The target is a DUF1090 family protein from Enterobacteriaceae.

Target sequence: MKRFLFILSTAFIFNTSFAAAPLPKDVQDFRNLAEECEHFAGEQDSDLDEQRQKELDASLQATCGKAVVQLKTLREKYKNDTALMKVINAYDF

Starting nanobody, numbered sequentially along the chain: QLQLVESGGGLVQAGGSMRLSCAASRNFLLYYVGWHRQAPGKQRELVAKIFLGIPDYADSVKGRFTISRDNTKNTVYLQMNSLKVEDTAVYYCAAYSAVTGELYWGQGTQVTVSS

Backbone model:
């Protein structure tokens, strides 16, 4: 009987951990884009041949260029949501 | 805080070459990064800038100077060829956040082109 009551307290803690809200679609889309941007940025260096540098630059524009626009929009939209702002700002560009 | 450290300046003969470097203290991917210069008695002027692999140059340096970025080293380079006495100036690295609009400056490095 007393052990069952302690299990209910543990289930309450488990339930709160499980109740995490899903990210808004615009924030999730931004995360995907920001991760692609960071991937391509990590491939850039001064030793790439010209063709590979041009291909990488195009990928940077298509991902990072869009990411900067979305980041500015999301920071304004969610400026009063501390949890979402942490997610949005997790990408240190 | 973004910190910028310039290196590579000094004395060079006219017609010579020099490479400037600007190392950032962290990732600056979404920054316009570039070089400005200030000659004695002149206003500071933009020389070159780069954003996401797209460079832009002042007319006075086109074809002679090349700006490039290496994100793996958090560094921007200015390759200066066919140097002229009129290129003599203090060269400043600047980074402008495309996101926040914050502007950061390095301390500057002297470039002196002797005839």
């Amino acid at each position: 009987m007393k052990r069952f009551l302690f299990i209910l307290s543990t289930a309450f803690i488990f339930n709160t951990s499980f109740a995490a809200a899903p990210l808004p679609k615009d924030v999730q889309d931004f995360r995907n884009l920001a991760e692609e941007c960071e991937h391509f940025a990590g491939e850039q260096d001064s030793d790439l041949d010209e063709q590979r540098q041009k291909e990488l630059d195009a990928s940077l524009q298509a991902t990072c260029g869009k990411a900067v626009v979305q980041l500015k929009t999301l920071r304004e939209k969610y400026k009063n949501d501390t949890a979402l702002m942490k997610v949005i700002n997790a990408y240190d560009f | 805080q973004l910190q910028l450290v310039e290196s590579g300046g000094g004395l060079v003969q006219a017609g010579g070459s020099m490479r400037l470097s600007c190392a950032a203290s962290r990732n600056f991917l979404l920054y316009y990064v570039g070089w400005h210069r200030q000659a004695p008695g002149k206003q500071r002027e933009l020389v070159a800038k780069i954003f996401l692999g797209i460079p832009d140059y002042a007319d006075s340096v086109k074809g002679r100077f090349t700006i490039s970025r290496d994100n793996t080293k958090n560094t921007v380079y200015l390759q200066m060829n066919s140097l002229k006495v009129e290129d003599t100036a203090v060269y400043y690295c600047a980074a402008y956040s495309a996101v926040t609009g914050e502007l950061y400056w390095g301390q500057g490095t002297q470039v002196t082109v002797s005839s």

All structures and binding outcomes here are computer predictions, not measurements.

## Trial 1: Neighbours in CDR2

What does L52H/G53E do in the binder's CDR2 loop? It is predicted to impair binding. Before the change, L52 rests against target Q61 and C64, while G53 grazes target D57. The variant cannot be placed reliably, so contacts offer no explanation, and the starting design remains the parent sequence.

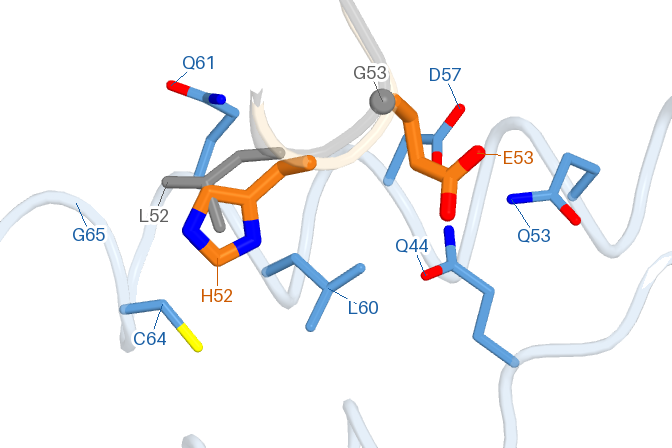
L52H/G53E is overlaid on the earlier pose near target D57, Q61 and C64, with old side chains gray, new ones orange and target residues blue. Only one of the repeated predictions is pictured each time, with dashes for its possible hydrogen bonds; the text follows the consensus of the predictions, so the two can differ.

## Trial 2: An acid in CDR3

How does Y96E fare, trading a CDR3 ring for an acid? It is predicted to improve binding greatly and joins the parent sequence. Neither residue touches the target steadily. Binder N71 gains a backbone-to-backbone hydrogen bond with target Q44, but nothing at position 96 itself explains the benefit.

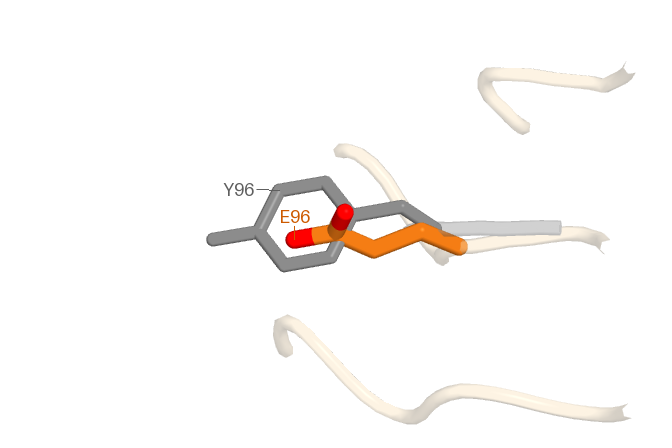
Y96E is shown with no target residue close enough to draw.

## Trial 3: A hydroxyl at 54

What if I54T puts a hydroxyl in CDR2? Predicted binding improves, and the mutation is kept. Isoleucine lies against target Q61, whereas threonine hydrogen-bonds to both D57 and Q61, suggesting that this polar patch suits a small polar partner. Nearby, the binder's G53 backbone gains a bond to target D57, and its L52 backbone switches from target Q61 to Q44.

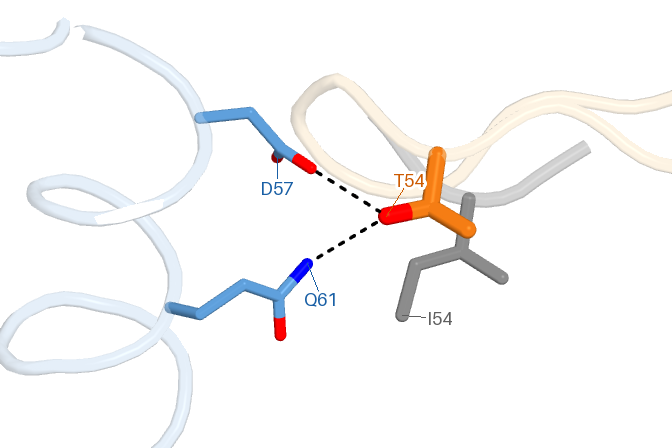
I54T appears beside target D57 and Q61.

## Trial 4: An amide and a ring

What follows from T54N/V99F, spanning CDR2 and CDR3? The pair is predicted to impair binding severely. N54 bonds to target Q61 but no longer to D57. Where valine touches target L71, F99 also reaches F30, V68 and F93, yet the pose shifts and binder R26 loses its salt bridge to target D92. Extra local packing may come at a price elsewhere, though neither mutation is tested alone.

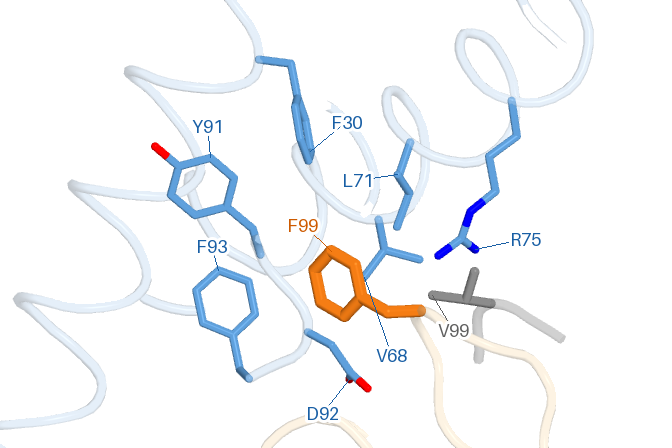
V99F is shown among target F30, V68, L71, R75 and F93.

## Trial 5: Positions 52 and 98

Does L52Y/A98D suit the same two loops? Predicted binding falls sharply. In the parent sequence, L52 meets target L60, Q61 and C64, and A98 meets target V68. Added bulk and charge may disturb this largely nonpolar packing, but no dependable pose is available to confirm it.

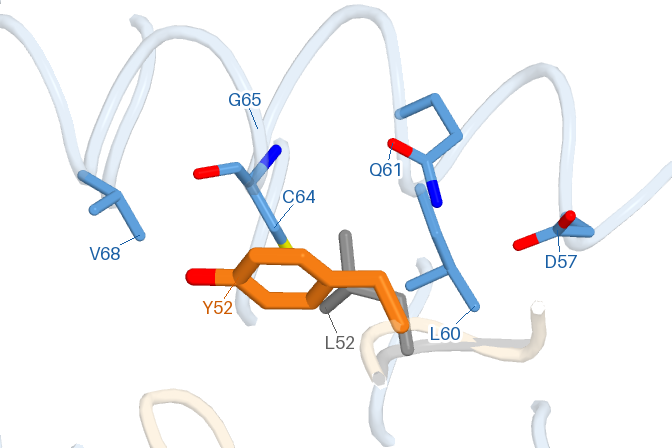
L52Y is overlaid on the earlier pose near target L60, Q61 and C64.

## Trial 6: Serine at 53

What happens when G53S gives the CDR2 glycine a small side chain? It is predicted to impair binding strongly. Serine touches and hydrogen-bonds to target D57, glycine's backbone partner. However, binder T54 loses its own bond to that aspartate, and L52 leaves target L60. Even a small addition seems to unsettle the neighbours.

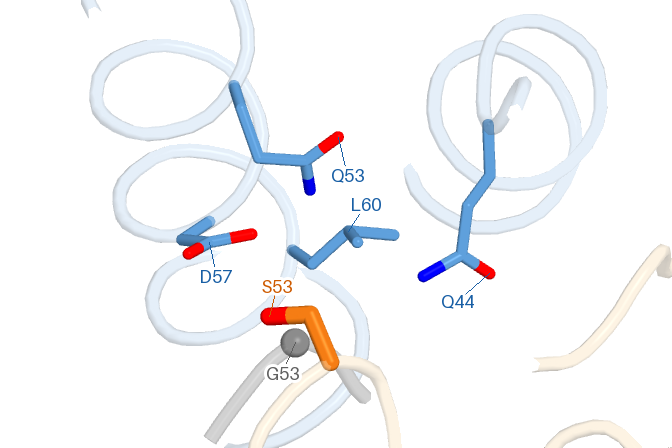
G53S is drawn with target Q44, Q53, D57 and L60.

## Trial 7: A longer amide

Does lengthening a CDR1 side chain with N27Q matter? Predicted binding is essentially unchanged, and the parent sequence keeps N27. Asparagine bonds to the backbone of target D92 and lies against D92 and F93, while glutamine only brushes them. Those asparagine contacts therefore appear dispensable.

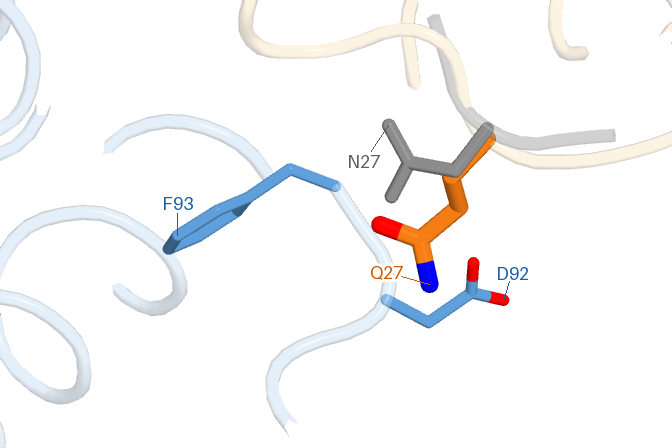
N27Q sits next to target D92 and F93.

## Trial 8: Branching at 98

How does CDR3 respond to A98V? The mutation is predicted to impair binding markedly. Valine retains alanine's contact with target V68 and adds a backbone hydrogen bond to target K72, while binder D70 gains bonds to target S46. These gains do not explain the decline.

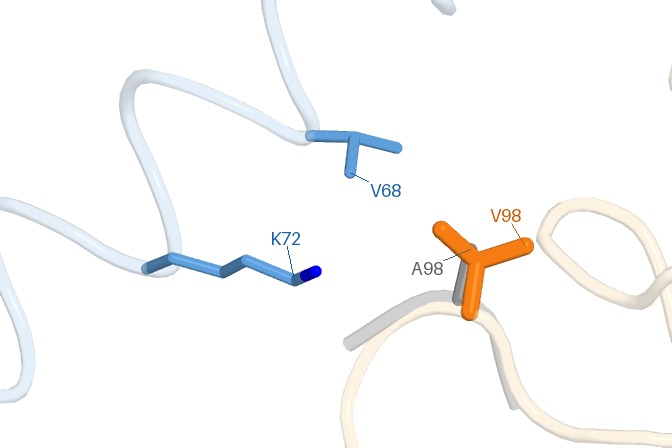
A98V is shown with target V68 and K72.

## Trial 9: Tyrosine at 53

What about an aromatic ring in CDR2, through G53Y? A large loss of binding is predicted. Tyrosine bonds to target Q44 and leans on D57 and L60, replacing glycine's backbone bond to D57. Over in CDR1, N27 loses contacts with target D92 and F93, and L29 with target C37. Accommodating the ring may change how the whole binder sits.

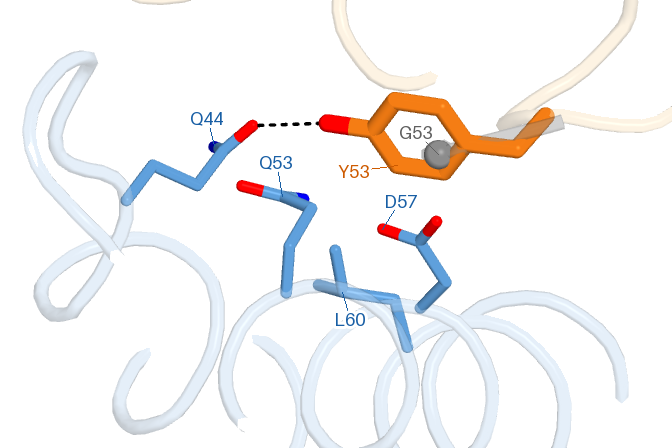
G53Y appears among target Q44, Q53, D57 and L60.

## Trial 10: Histidine at 53

And what does G53H, a smaller ring, do there? It is predicted to impair binding heavily. Histidine touches and bonds to target D57, but binder R26 loses its salt bridge to target D92, and binder N27 loses contacts too. With serine, tyrosine and histidine all disfavored, glycine's small size or backbone freedom probably matters.

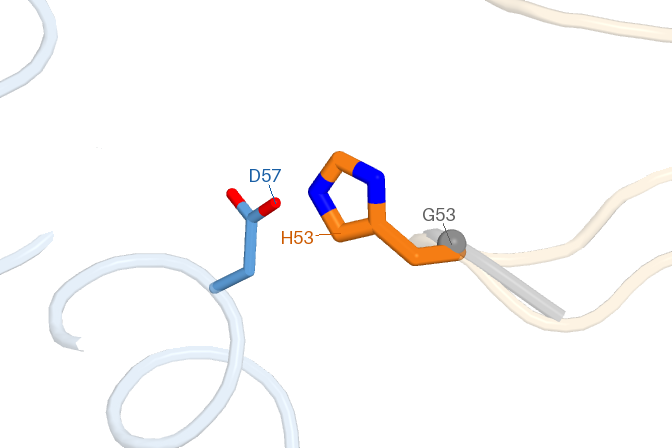
G53H is shown by target D57, with the old binder overlaid on the new pose.

## Trial 11: A shorter side chain at 30

What comes of trimming CDR1 with L30V? Predicted binding holds about level, and the parent sequence retains leucine. Valine gives up target C64 but still reaches V68 and F93, and binder V99 now touches target V68 too. The hydrophobic patch plausibly stays covered well enough.

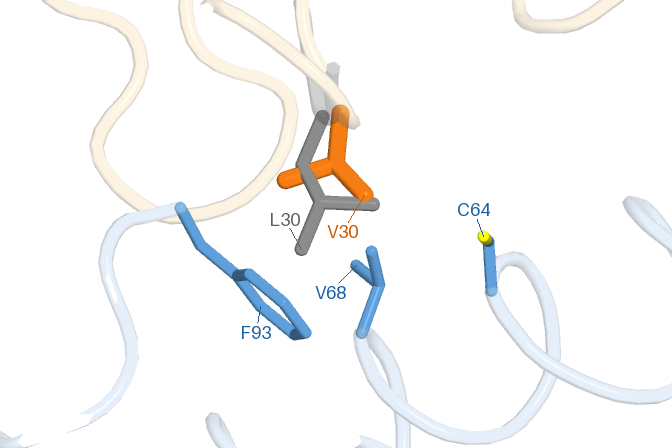
L30V is drawn with target C64, V68 and F93.

## Trial 12: Leucine at 98

Where does A98L, a larger hydrophobic residue in CDR3, take the design? Predicted binding drops steeply. Leucine may be too big for alanine's place against target V68, although the variant's pose is too uncertain to show this.

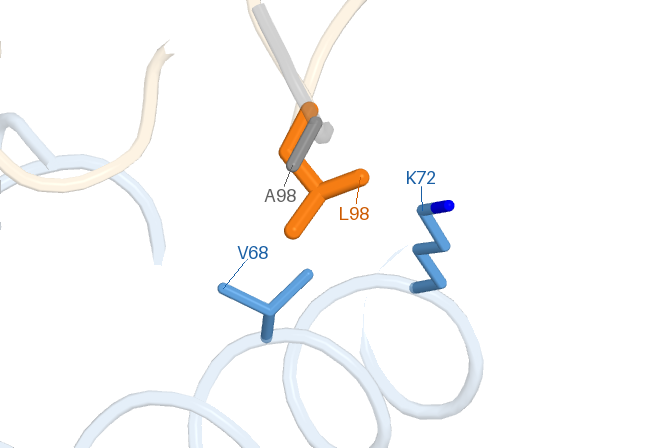
A98L appears near target V68 and K72.

## Trial 13: Two threonines

What is the effect of T54I/T100N, in CDR2 and CDR3? Together they are predicted to impair binding greatly. Position 100 only skims target R75 either way. Isoleucine replaces threonine's bonds to target D57 and Q61 with simple packing against Q61, and binder G53 loses its backbone bond. This mirrors trial 3 and points to position 54, without clearing T100N.

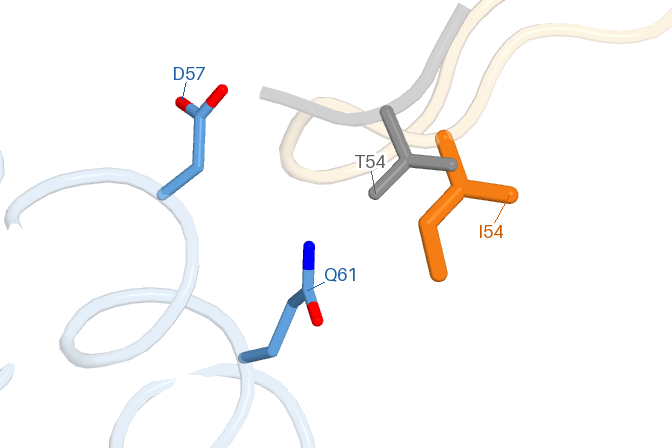
T54I is shown beside target D57 and Q61.

## Trial 14: Aspartate at 98

How does A98D behave on its own? It is predicted to impair binding. Aspartate keeps the contact with target V68 and adds a salt bridge and a backbone hydrogen bond to target K72. Perhaps these fail to repay the cost of stripping water from a charge beside a nonpolar residue. Alanine outperforms all three larger replacements.

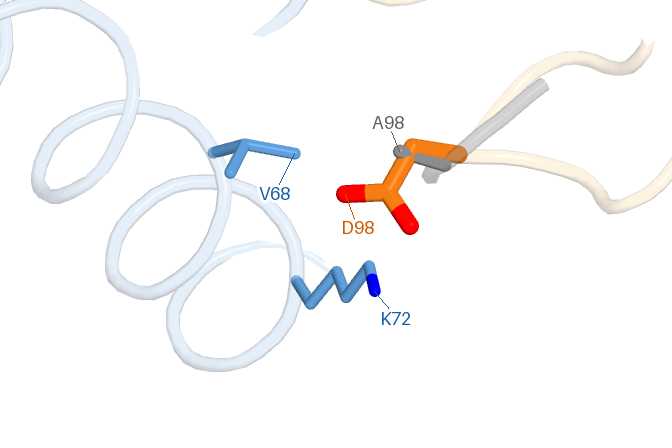
A98D is drawn alongside target V68 and K72.

## Trial 15: Two leucines in CDR1

What does L29K/L30M bring to CDR1? It is predicted to improve binding, and both mutations enter the parent sequence. L29 lies against target C37, A41, C64 and F93. Lysine keeps A41 and F93, forms a salt bridge with target E38 and bonds to the backbone of target D92. M30 preserves leucine's contacts with target C64, V68 and F93. Lysine's long stem and charged tip plausibly suit a hydrophobic patch edged with acids, but the credit belongs to the pair.

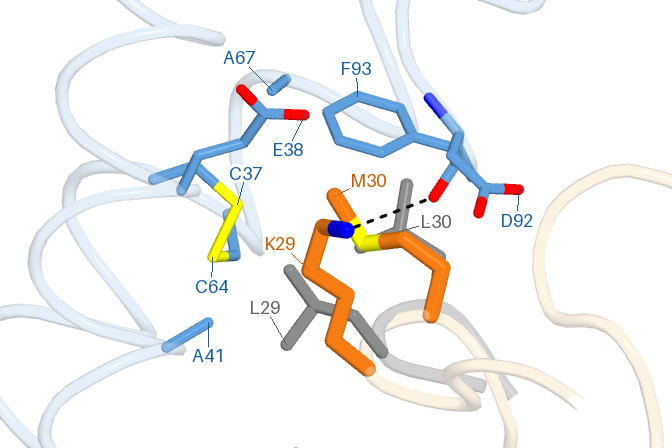
L29K/L30M is shown with target E38, A41, C64, D92 and F93.

## Trial 16: Positions 29 and 52

How does K29L/L52I play out across CDR1 and CDR2? Much weaker binding is predicted. The salt bridge to target E38 disappears, and the restored leucine makes only glancing contacts. I52 touches target D57, L60 and Q61 but loses C64 and the backbone bond to Q44. Either mutation could contribute.

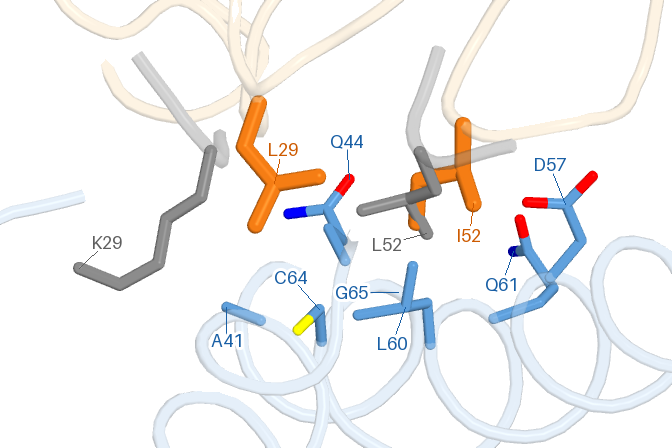
K29L/L52I appears with target A41, Q44, L60, Q61 and C64.

## Trial 17: Positions 30 and 53

What results from combining M30V/G53H in those loops? The combination is predicted to impair binding severely. In the parent sequence, M30 covers target C64, V68 and F93, and G53 bonds to target D57. The variant has no trustworthy pose, but trials 10 and 11 make histidine the likelier cause.

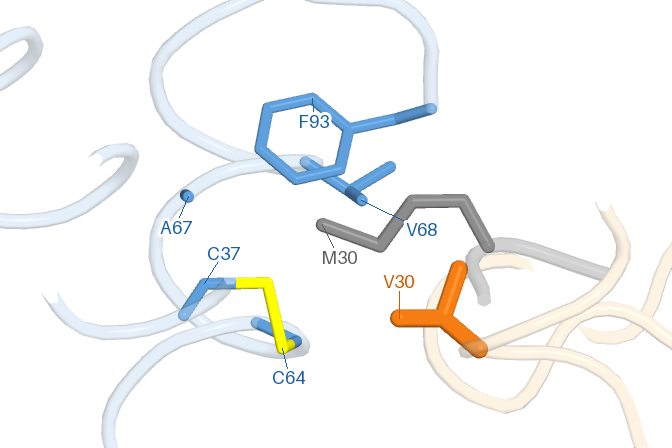
M30V is shown near target C64, V68 and F93.

## Trial 18: Phenylalanine at 52

Does CDR2 gain or lose from L52F? It loses a great deal of predicted binding. A rigid ring may fit poorly where leucine nestles against target L60, Q61 and C64, though no reliable placement emerges to check this.

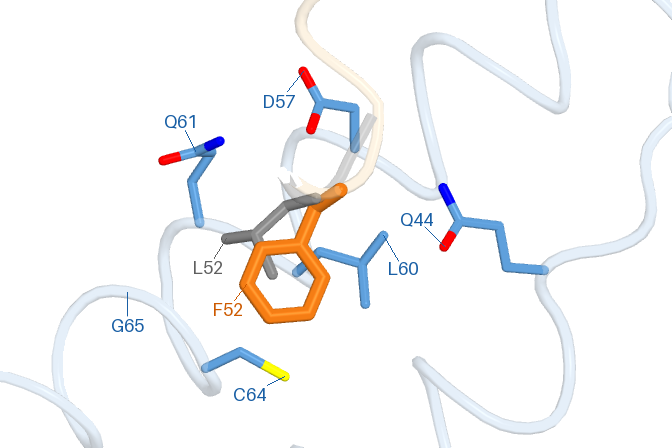
L52F is overlaid on the earlier pose beside target L60, Q61 and C64.

## Trial 19: Valine at 52

What if L52V shortens that side chain? This is predicted to impair binding strongly. Valine still touches target L60, Q61 and C64, but the backbone bond to Q44 goes, and binder N27 and K29 lose their bonds to target D92. Leucine's particular shape seems to matter beyond its hydrophobicity.

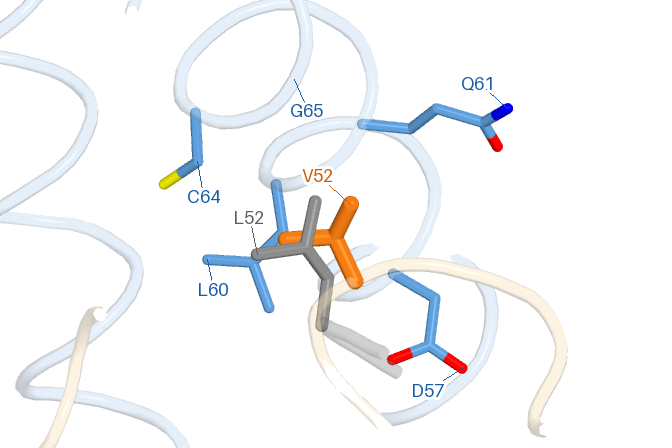
L52V is drawn with target L60, Q61 and C64.

## What the target wants

The best design carries L29K/L30M/I54T/Y96E and is predicted to bind far better than the start.

Final sequence: QLQLVESGGGLVQAGGSMRLSCAASRNFKMYYVGWHRQAPGKQRELVAKIFLGTPDYADSVKGRFTISRDNTKNTVYLQMNSLKVEDTAVYYCAAESAVTGELYWGQGTQVTVSS

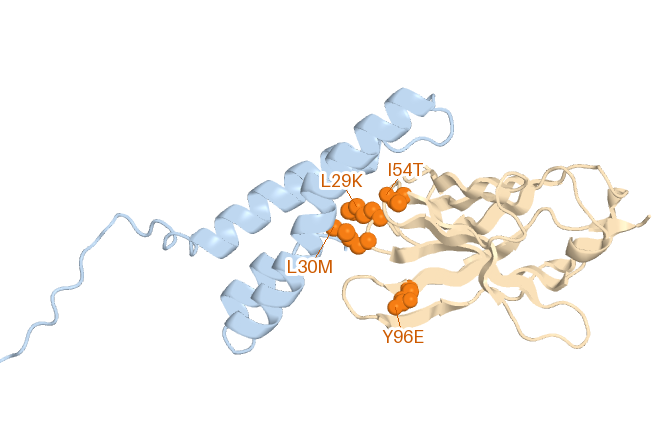
The final complex shows the target in pale blue and the binder in pale orange, with side chains that differ from the start as orange spheres.

In CDR1, the predictions favor positive charges at 26 and 29, facing target D92 and E38, with a hydrophobic residue at 30 over target V68 and F93. Lysine 29 and methionine 30 are supported as a pair, while position 27 tolerates either amide.

In CDR2, they favor leucine at 52 against target L60, Q61 and C64, glycine at 53, and threonine at 54 bonding to target D57 and Q61. The binder's framework residues D70 and N71 also engage the target's Q44 to S46 loop, though neither is varied.

In CDR3, they favor glutamate over tyrosine at 96, for reasons the contacts leave open, and a small alanine at 98, with V99 resting on target L71. They argue against adding a side chain at 53, enlarging 98 or reshaping 52, even when the replacement makes new contacts of its own.